Fitting a nanobody to a charged helical surface

How can a binder satisfy a surface that carries both kinds of charge? The site on this target, the DNA binding domain-containing protein of a methylated-DNA-[protein]-cysteine S-methyltransferase, is mostly helical and sets glutamates among arginines. A charge that suits one neighbor can repel the next.

The target sequence is MDDYVEDVLALVERIPAGRVMSYGAIADWVGRGGPRQVGTVMARYGGSVPWHRVVTANGRLPPGHESEALRRHAAEGTPMRGERVDMRVAAWAPPGGWRGDQAGRPTPPRRGSPAAPARPTALAPPK

The starting nanobody is EVQLVESGGGLVQPGGSLRLSCAASGRTFNTVSMGWYRQAPGKGRELVAGISVEYGNTGYADSVKGRFTISRDNAKNTLYLQMNSLRPEDTAVYYCAFRVRLTDDPGGEVEKYWGQGTLVTVSS

Here is the predicted structure of the unmutated complex.
């Protein structure tokens, strides 16, 4: 399994309603790849996650899906500036920079959730 | 805690069909998405198909679009993968996974639970 695809999708799954992340912010949080690679993951595998919450740094909605994305953002109360997301208000990042110990960012404080998500080896497939 | 059991794999000729099932048990209330992955011999595991709870939308790997259909039965806690027009390159162990939110907090961590896998062999 390509851990990069899973890391991107897992992060996108966490974006709350009414909030967004840019392709670049996702890449920075994952700690590897760039915004173009995140965009490729979203184009190929993003149909099952809240894809409308992934936008450009300037708030541009996913090309080819603007009407559906606008409907979802309206339903979620996402701050908008015309047909773009208002990134000054809606931009979101996970608390504590989840990938900090792998990307040099601070490790989030423990809050009683399962400590690390099951480590990649604990999630590794049988065989 | 969530437990997942796949079934429905087997040997099938090219062009044939199989339907995989994934029965879920345990604390499934906060499931946010479900998916099917596969791992061919000597290769990494890849996402094949996914379905979201929130909007019901689906996504497919390019290699299976138009041939595979993911669906779920909420009442039975079961995820399905209908695989049609099977090809030898679809040969793999197929795994289901559920993504479950660990807390009620918005933006909280999501944990992935895996099944043990079911083998699909497509061969003449």
């Amino acid at each position: 399994m390509d851990d990069y695809v899973e890391d991107v999708l897992a992060l996108v799954e966490r974006i709350p309603a009414g909030r967004v992340m840019s392709y670049g912010a996702i890449a920075d949080w994952v700690g590897r790849g760039g915004p173009r690679q995140v965009g490729t993951v979203m184009a190929r595998y993003g149909g099952s996650v809240p894809w409308h919450r992934v936008v450009t740094a300037n708030g541009r909605l996913p090309p080819g899906h603007e009407s559906e994305a606008l409907r979802r953002h309206a339903a979620e109360g996402t701050p908008m500036r015309g047909e773009r997301v208002d990134m000054r208000v809606a931009a979101w990042a996970p608390p504590g920079g989840w990938r900090g110990d792998q990307a040099g960012r601070p490790t989030p404080p423990r809050r009683g959730s399962p400590a690390a998500p099951a480590r990649p080896t604990a999630l590794a497939p049988p065989k | 805690e969530v437990q997942l059991v796949e079934s429905g794999g087997g040997l099938v000729q090219p062009g044939g069909s199989l339907r995989l099932s994934c029965a879920a048990s345990g604390r499934t209330f906060n499931t946010v998405s479900m998916g099917w992955y596969r791992q061919a011999p000597g290769k990494g595991r890849e996402l094949v198909a996914g379905i979201s709870v929130e909007y019901g939308n689906t996504g497919y790997a390019d290699s299976v679009k138009g041939r595979f259909t993911i669906s779920r039965d909420n009442a039975k806690n079961t995820l399905y993968l209908q695989m049609n027009s099977l090809r030898p390159e679809d040969t793999a162990v197929y795994y289901c996974a559920f993504r479950v939110r660990l807390t009620d907090d918005p933006g909280g961590e999501v944990e992935k639970y895996w099944g043990q896998g079911t083998l699909v062999t497509v061969s003449s």

Every structure here, and every gain, loss or tie, is a computed estimate and not a measurement. Residues are numbered sequentially along each chain, not by an antibody scheme. Each trial makes substitutions in the baseline, the best design so far, and is compared with it.

The binder's Y55, in the CDR2 loop, rests against the target's H52 and R72 and hydrogen bonds to E76. How does Y55K rate as a change to binding? Very harmful, the prediction says. No reliable pose emerges, so the reason is an inference: lysine might suit E76, but it gives up the ring and brings positive charge toward R72.

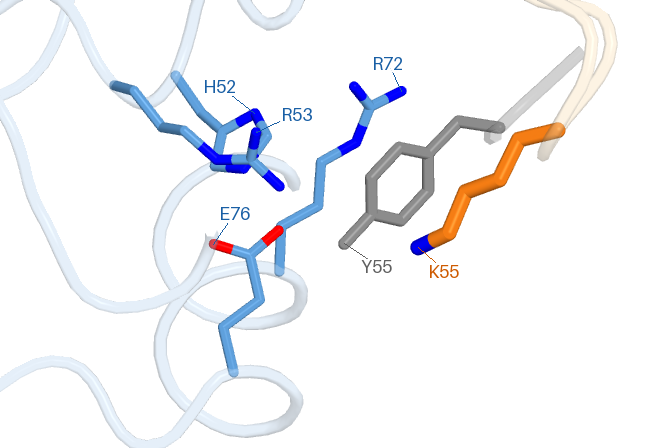
Y55K, laid onto the earlier pose near target H52, R53, R72 and E76, with the old side chain gray, the new one orange and target residues blue. Dashes in these pictures mark polar contacts in a single prediction; only those that persist from model to model count as bonds in the text.

If Y55W replaces that same tyrosine, is the complex more or less stable? About equally stable, as modelled. Tryptophan keeps the contacts with target H52 and R72, and both touches and hydrogen bonds to E76. Either ring seems to serve, and the baseline keeps tyrosine.

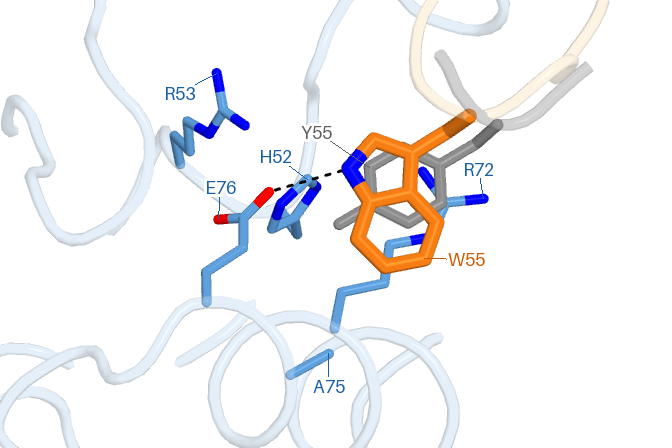
Y55W beside target H52, R53, R72 and E76.

The binder's V32, in CDR1, lies against target E13, while N57, in CDR2, hydrogen bonds to the backbone of target G47. Does a variant with V32Y and N57Y hold on more tightly? Seemingly not; its predicted grip loosens greatly. It finds no dependable pose. One or both rings may be too bulky, but their effects cannot be separated.

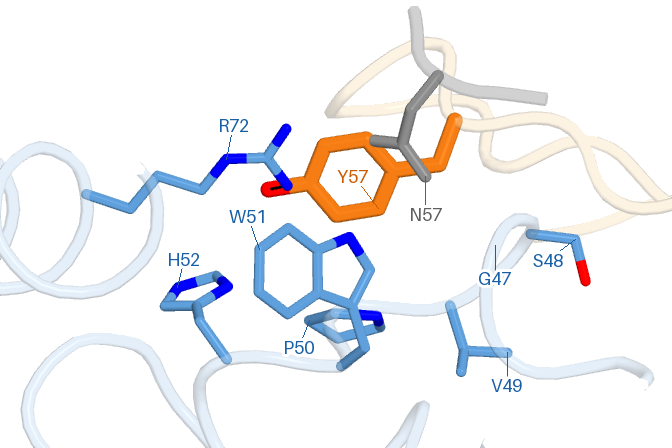
N57Y near target G47, S48, V49 and R72.

In CDR3, the binder's V110 only grazes target E13 and R14. Is V110L predicted to be the better binder? Yes, predicted better. Leucine settles against both residues, probably because its extra reach meets the nonpolar stems of their side chains. The pose shifts and the binder's R45 leaves target P125. V110L joins the baseline.

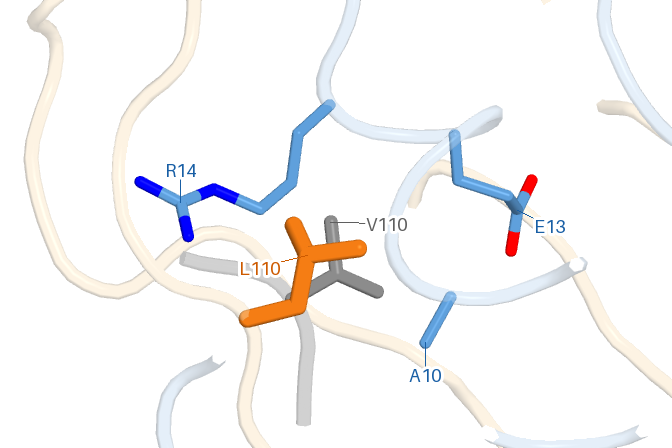
V110L beside target A10, E13 and R14.

The binder's I51, in CDR2, brushes target S48, and G108, in CDR3, hydrogen bonds through its backbone to target R14. How do I51L and G108Y rate together? Harmful, by the prediction. L51 remains marginal, while Y108 reaches target P95 in a shifted pose and loses the bond to R14. That loss is a plausible cause, though neither substitution is tested alone.

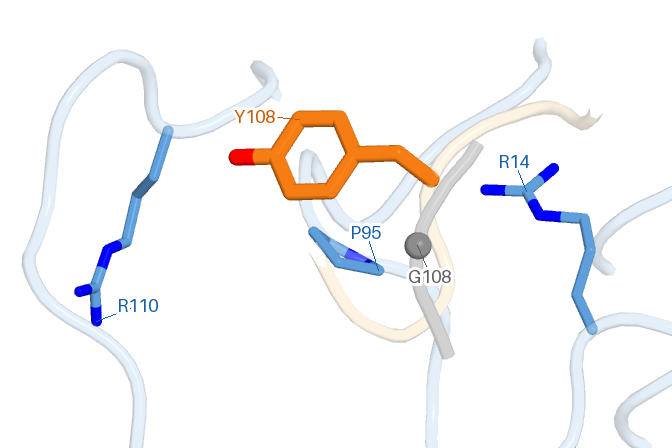
G108Y near target R14 and P95, with the old binder laid onto the new pose.

The binder's E54, in CDR2, forms a salt bridge with target R53 but also sits near the negative E76. With E54R, is the complex more or less stable? Far less stable, as computed. Although binder V32 gains contact with target E13, the new arginine lies near R53. Trading attraction for repulsion likely hurts in this pose.

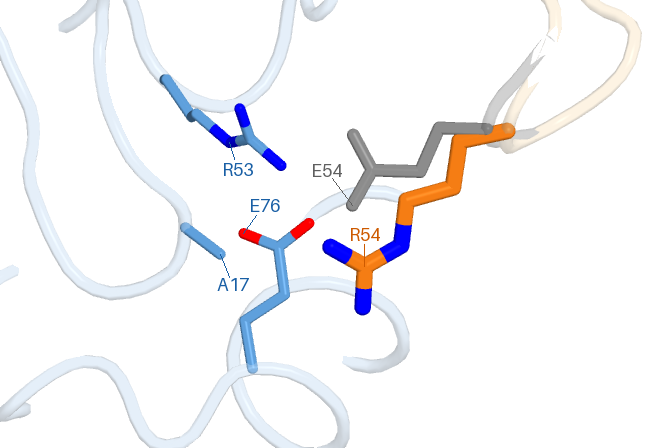
E54R near target A17, R53 and E76.

The baseline still has E54 paired with target R53, and its N57 hydrogen bonds to the target's G47 backbone and R72. Does E54R together with N57T hold on more tightly? Seemingly yes, and by a large predicted margin. The pose shifts, leaving R54 without a lasting target contact. T57 keeps the bond to G47 and also nestles against it. Binder V32 meets target E13, and framework residues L47 and Y60 gain backbone hydrogen bonds to target Y45 and R44, respectively.

Since N57T is all that distinguishes this variant from the previous one, threonine makes the difference, perhaps by allowing a seating that takes R54 away from R53. Whether R54 itself helps is unknown. Both substitutions enter the baseline.

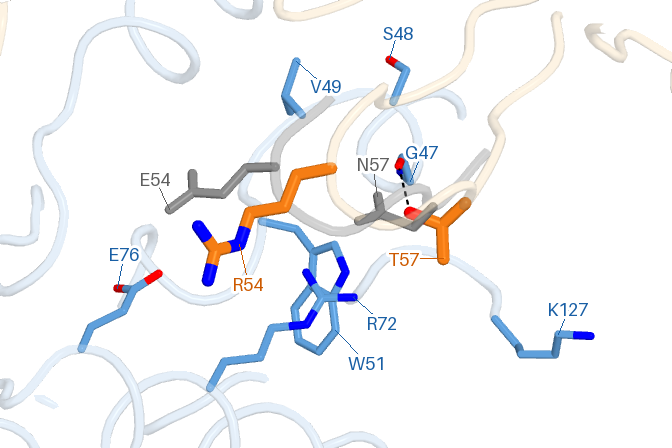
N57T and E54R, with target G47, S48, R72 and E76.

The binder's G107, in CDR3, makes a backbone hydrogen bond to target R14. Is G107S predicted to bind better? No, predicted worse. Serine keeps that bond and adds contact with target P16 and W92, but the pose moves and binder R54 nears target R53. The loop may depend on glycine's small size or flexibility.

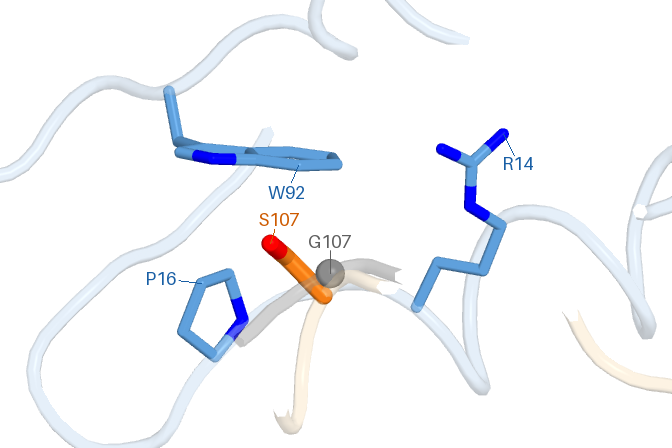
G107S near target R14, P16 and W92, with the old binder laid onto the new pose.

Near G107 and its bond to target R14, the binder's L110 lies across E13 and R14. How do G107A and L110I rate as a pair? Very harmful, in the model. I110 retains leucine's partners and A107 touches target P16, but the pose shifts and both 107 and 108 lose their backbone bonds to R14. A distorted loop would explain this, and either substitution could contribute.

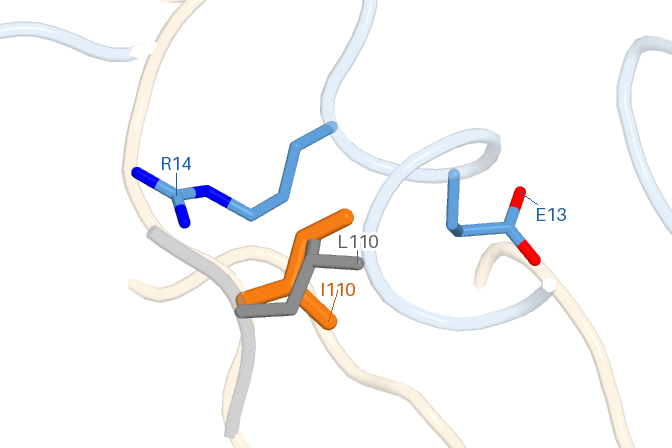
L110I beside target E13 and R14, with the old binder laid onto the new pose.

The binder's S52, in CDR2, sits against target S48. If S52N goes in, is the complex more or less stable? Much less stable, by prediction. Asparagine still touches S48, but the binder moves and its R54 approaches target R53. There may be too little room for the larger side chain.

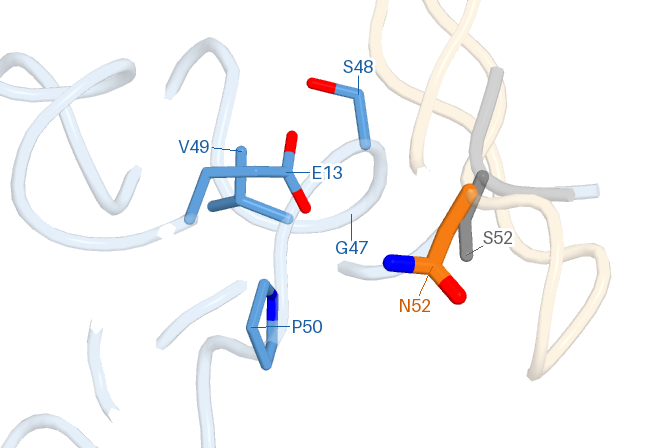
S52N near target E13, G47, S48 and V49.

Also in CDR2, the binder's G50 just reaches target S48, and T58 skims G47 and S48. Does a variant with G50R and T58D grip more tightly? Seemingly not; it is predicted to be far weaker. R50 forms salt bridges with target E6 and E13, touches L9 and hydrogen bonds to S48, while D58 stays peripheral. In the shifted pose, binder Y55 gains target P50, but V32 loses E13, L47 its bond to Y45, and L110 its contact with R14. Binder R54 also nears target R53. The new contacts appear to displace established ones, though the blame cannot be divided.

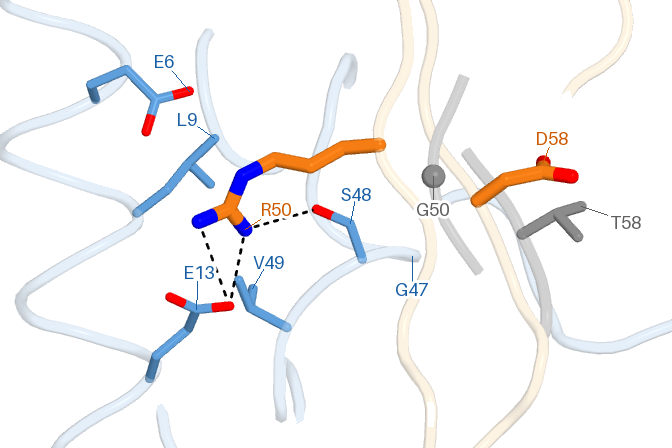
G50R and T58D near target E6, L9, E13, G47 and S48.

The binder's Y55 still lies on target H52 and R72 and bonds to E76. Is Y55W predicted to be better on this baseline? No, predicted comparable. In a shifted pose, tryptophan covers target P50, H52 and R72 but drops the bond to E76, suggesting that the ring matters more than the bond. Binder R54 nears target R53 here too, so that approach need not mean a net loss. Tyrosine stays.

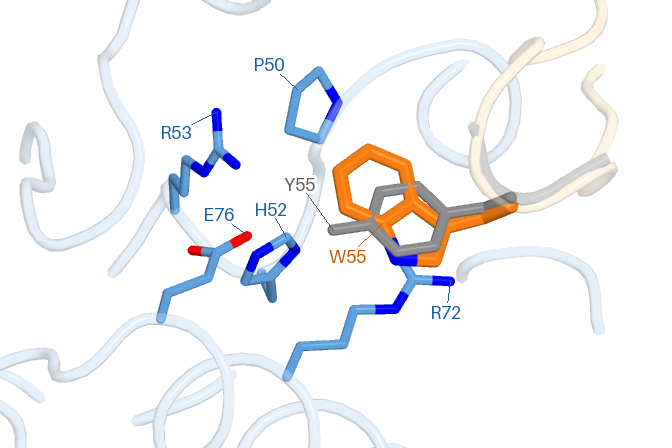
Y55W beside target P50, H52, R53, R72 and E76.

The binder's T58 has only glancing contact with target G47 and S48. How does T58V, alone, rate? Very harmful, according to the calculation. The pose shifts, and V58 gains a backbone-to-backbone hydrogen bond with G47. The contacts do not explain the loss.

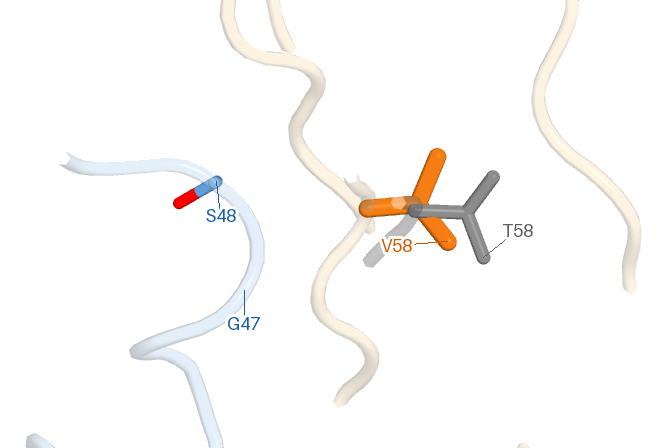
T58V beside target G47 and S48.

Consider again the binder's G107, bonded to target R14, and L110, resting on E13 and R14. With G107E and L110Q, is the complex more or less stable? Far less stable, as predicted. No trustworthy pose appears. Glutamate might seem a match for R14, but the pair removes both a flexible glycine and a nonpolar contact, and either could matter.

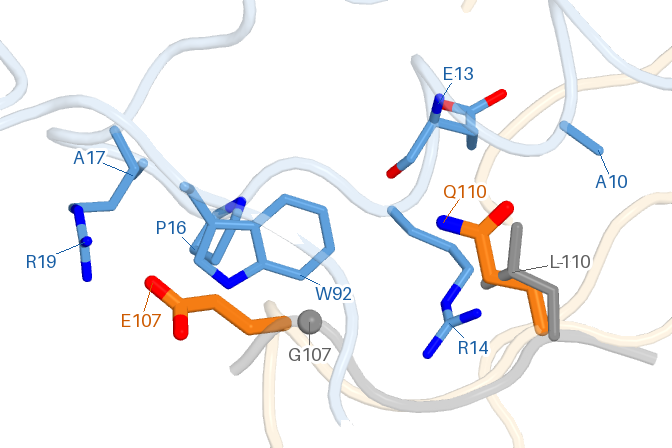
G107E and L110Q, laid onto the earlier pose near target E13, R14, P16 and W92.

The binder's V32 touches target E13, and E109, in CDR3, hardly reaches R14. Do V32R and E109D tighten the hold? Seemingly not; the modelled grip is much looser. D109 gains a salt bridge with R14, R32 still touches E13, and binder K112 packs against target E6. But the pose shifts, and binder R32 and R54 both lie near target R53. This gathering of positive charge may outweigh the gains, though neither substitution is isolated.

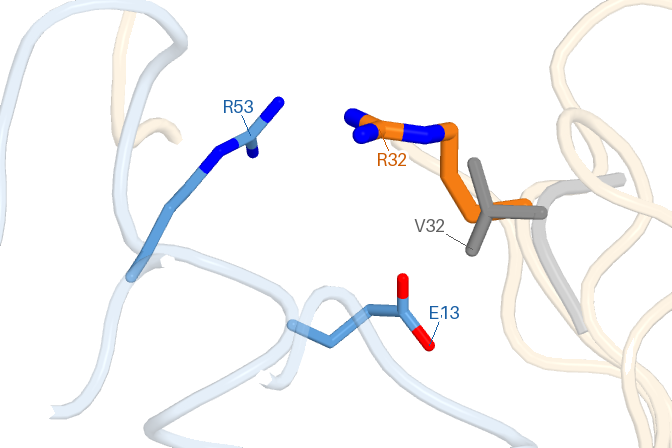
V32R near target E13 and R53.

The binder's S33, in CDR1, hydrogen bonds to target E13, while E109 remains at the fringe of R14. Are S33R and E109A predicted to make a better binder? No, predicted far worse. The pose shifts as R33 bridges target E6 and E13 and touches L9 and S48. Binder R101 bonds to the E13 backbone, and A109 stays marginal. These contacts leave the result unexplained, although R33 may compete with binder R99, which already serves both glutamates in the baseline.

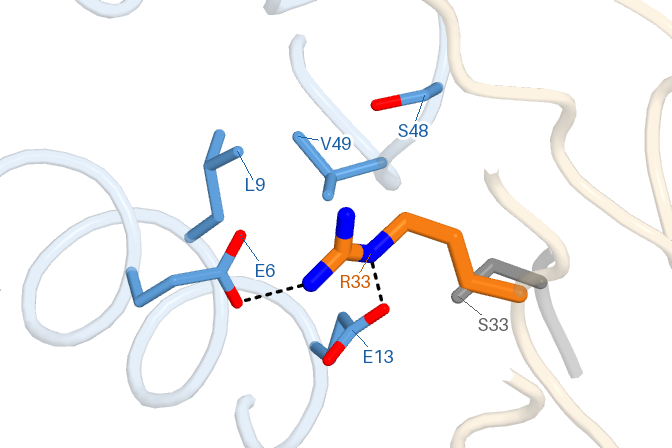
S33R near target E6, L9, E13 and S48.

The best design overall carries E54R, N57T and V110L. It has a confidently modelled interface and is predicted to bind far better than the start.

Its sequence is EVQLVESGGGLVQPGGSLRLSCAASGRTFNTVSMGWYRQAPGKGRELVAGISVRYGTTGYADSVKGRFTISRDNAKNTLYLQMNSLRPEDTAVYYCAFRVRLTDDPGGELEKYWGQGTLVTVSS

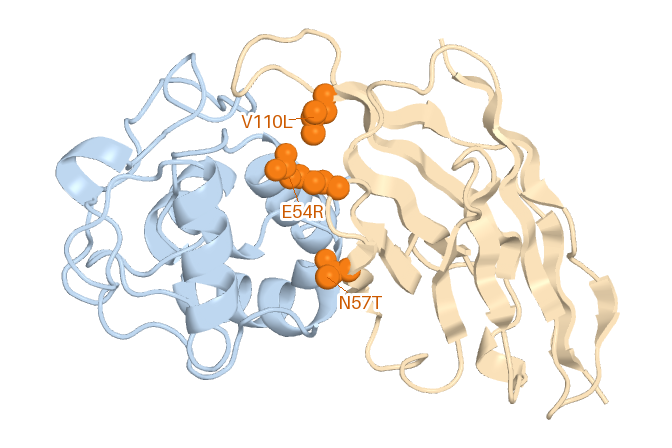
The final complex, with the target pale blue, the binder pale orange and side chains that differ from the start as orange spheres.

What, then, does this target want? The predictions favor a binder that meets target E6 and E13 with positive R99 and K112 and hydrogen-bonding S33 and Y37, and covers the stems of E13 and R14 with leucine at 110. They favor glycines at binder 107 and 108, whose backbones bond to target R14, and an aromatic ring at 55 against target H52 and R72. Along target G47 and S48, they favor a small serine at binder 52 and threonines at 57 and 58, with R54 accepted alongside T57. In the favored pose, framework L47, Y60, A61 and D62 hold target R44 and Y45, with D62 supplying a negative charge for R44.

The predictions argue against enlarging the CDR3 glycines, putting lysine at 55 or crowding positive charge around target R53. Variants that add arginine at binder 32, 33 or 50 all fare poorly, though each carries a second substitution. In these models, a new salt bridge is no guarantee of a better binder.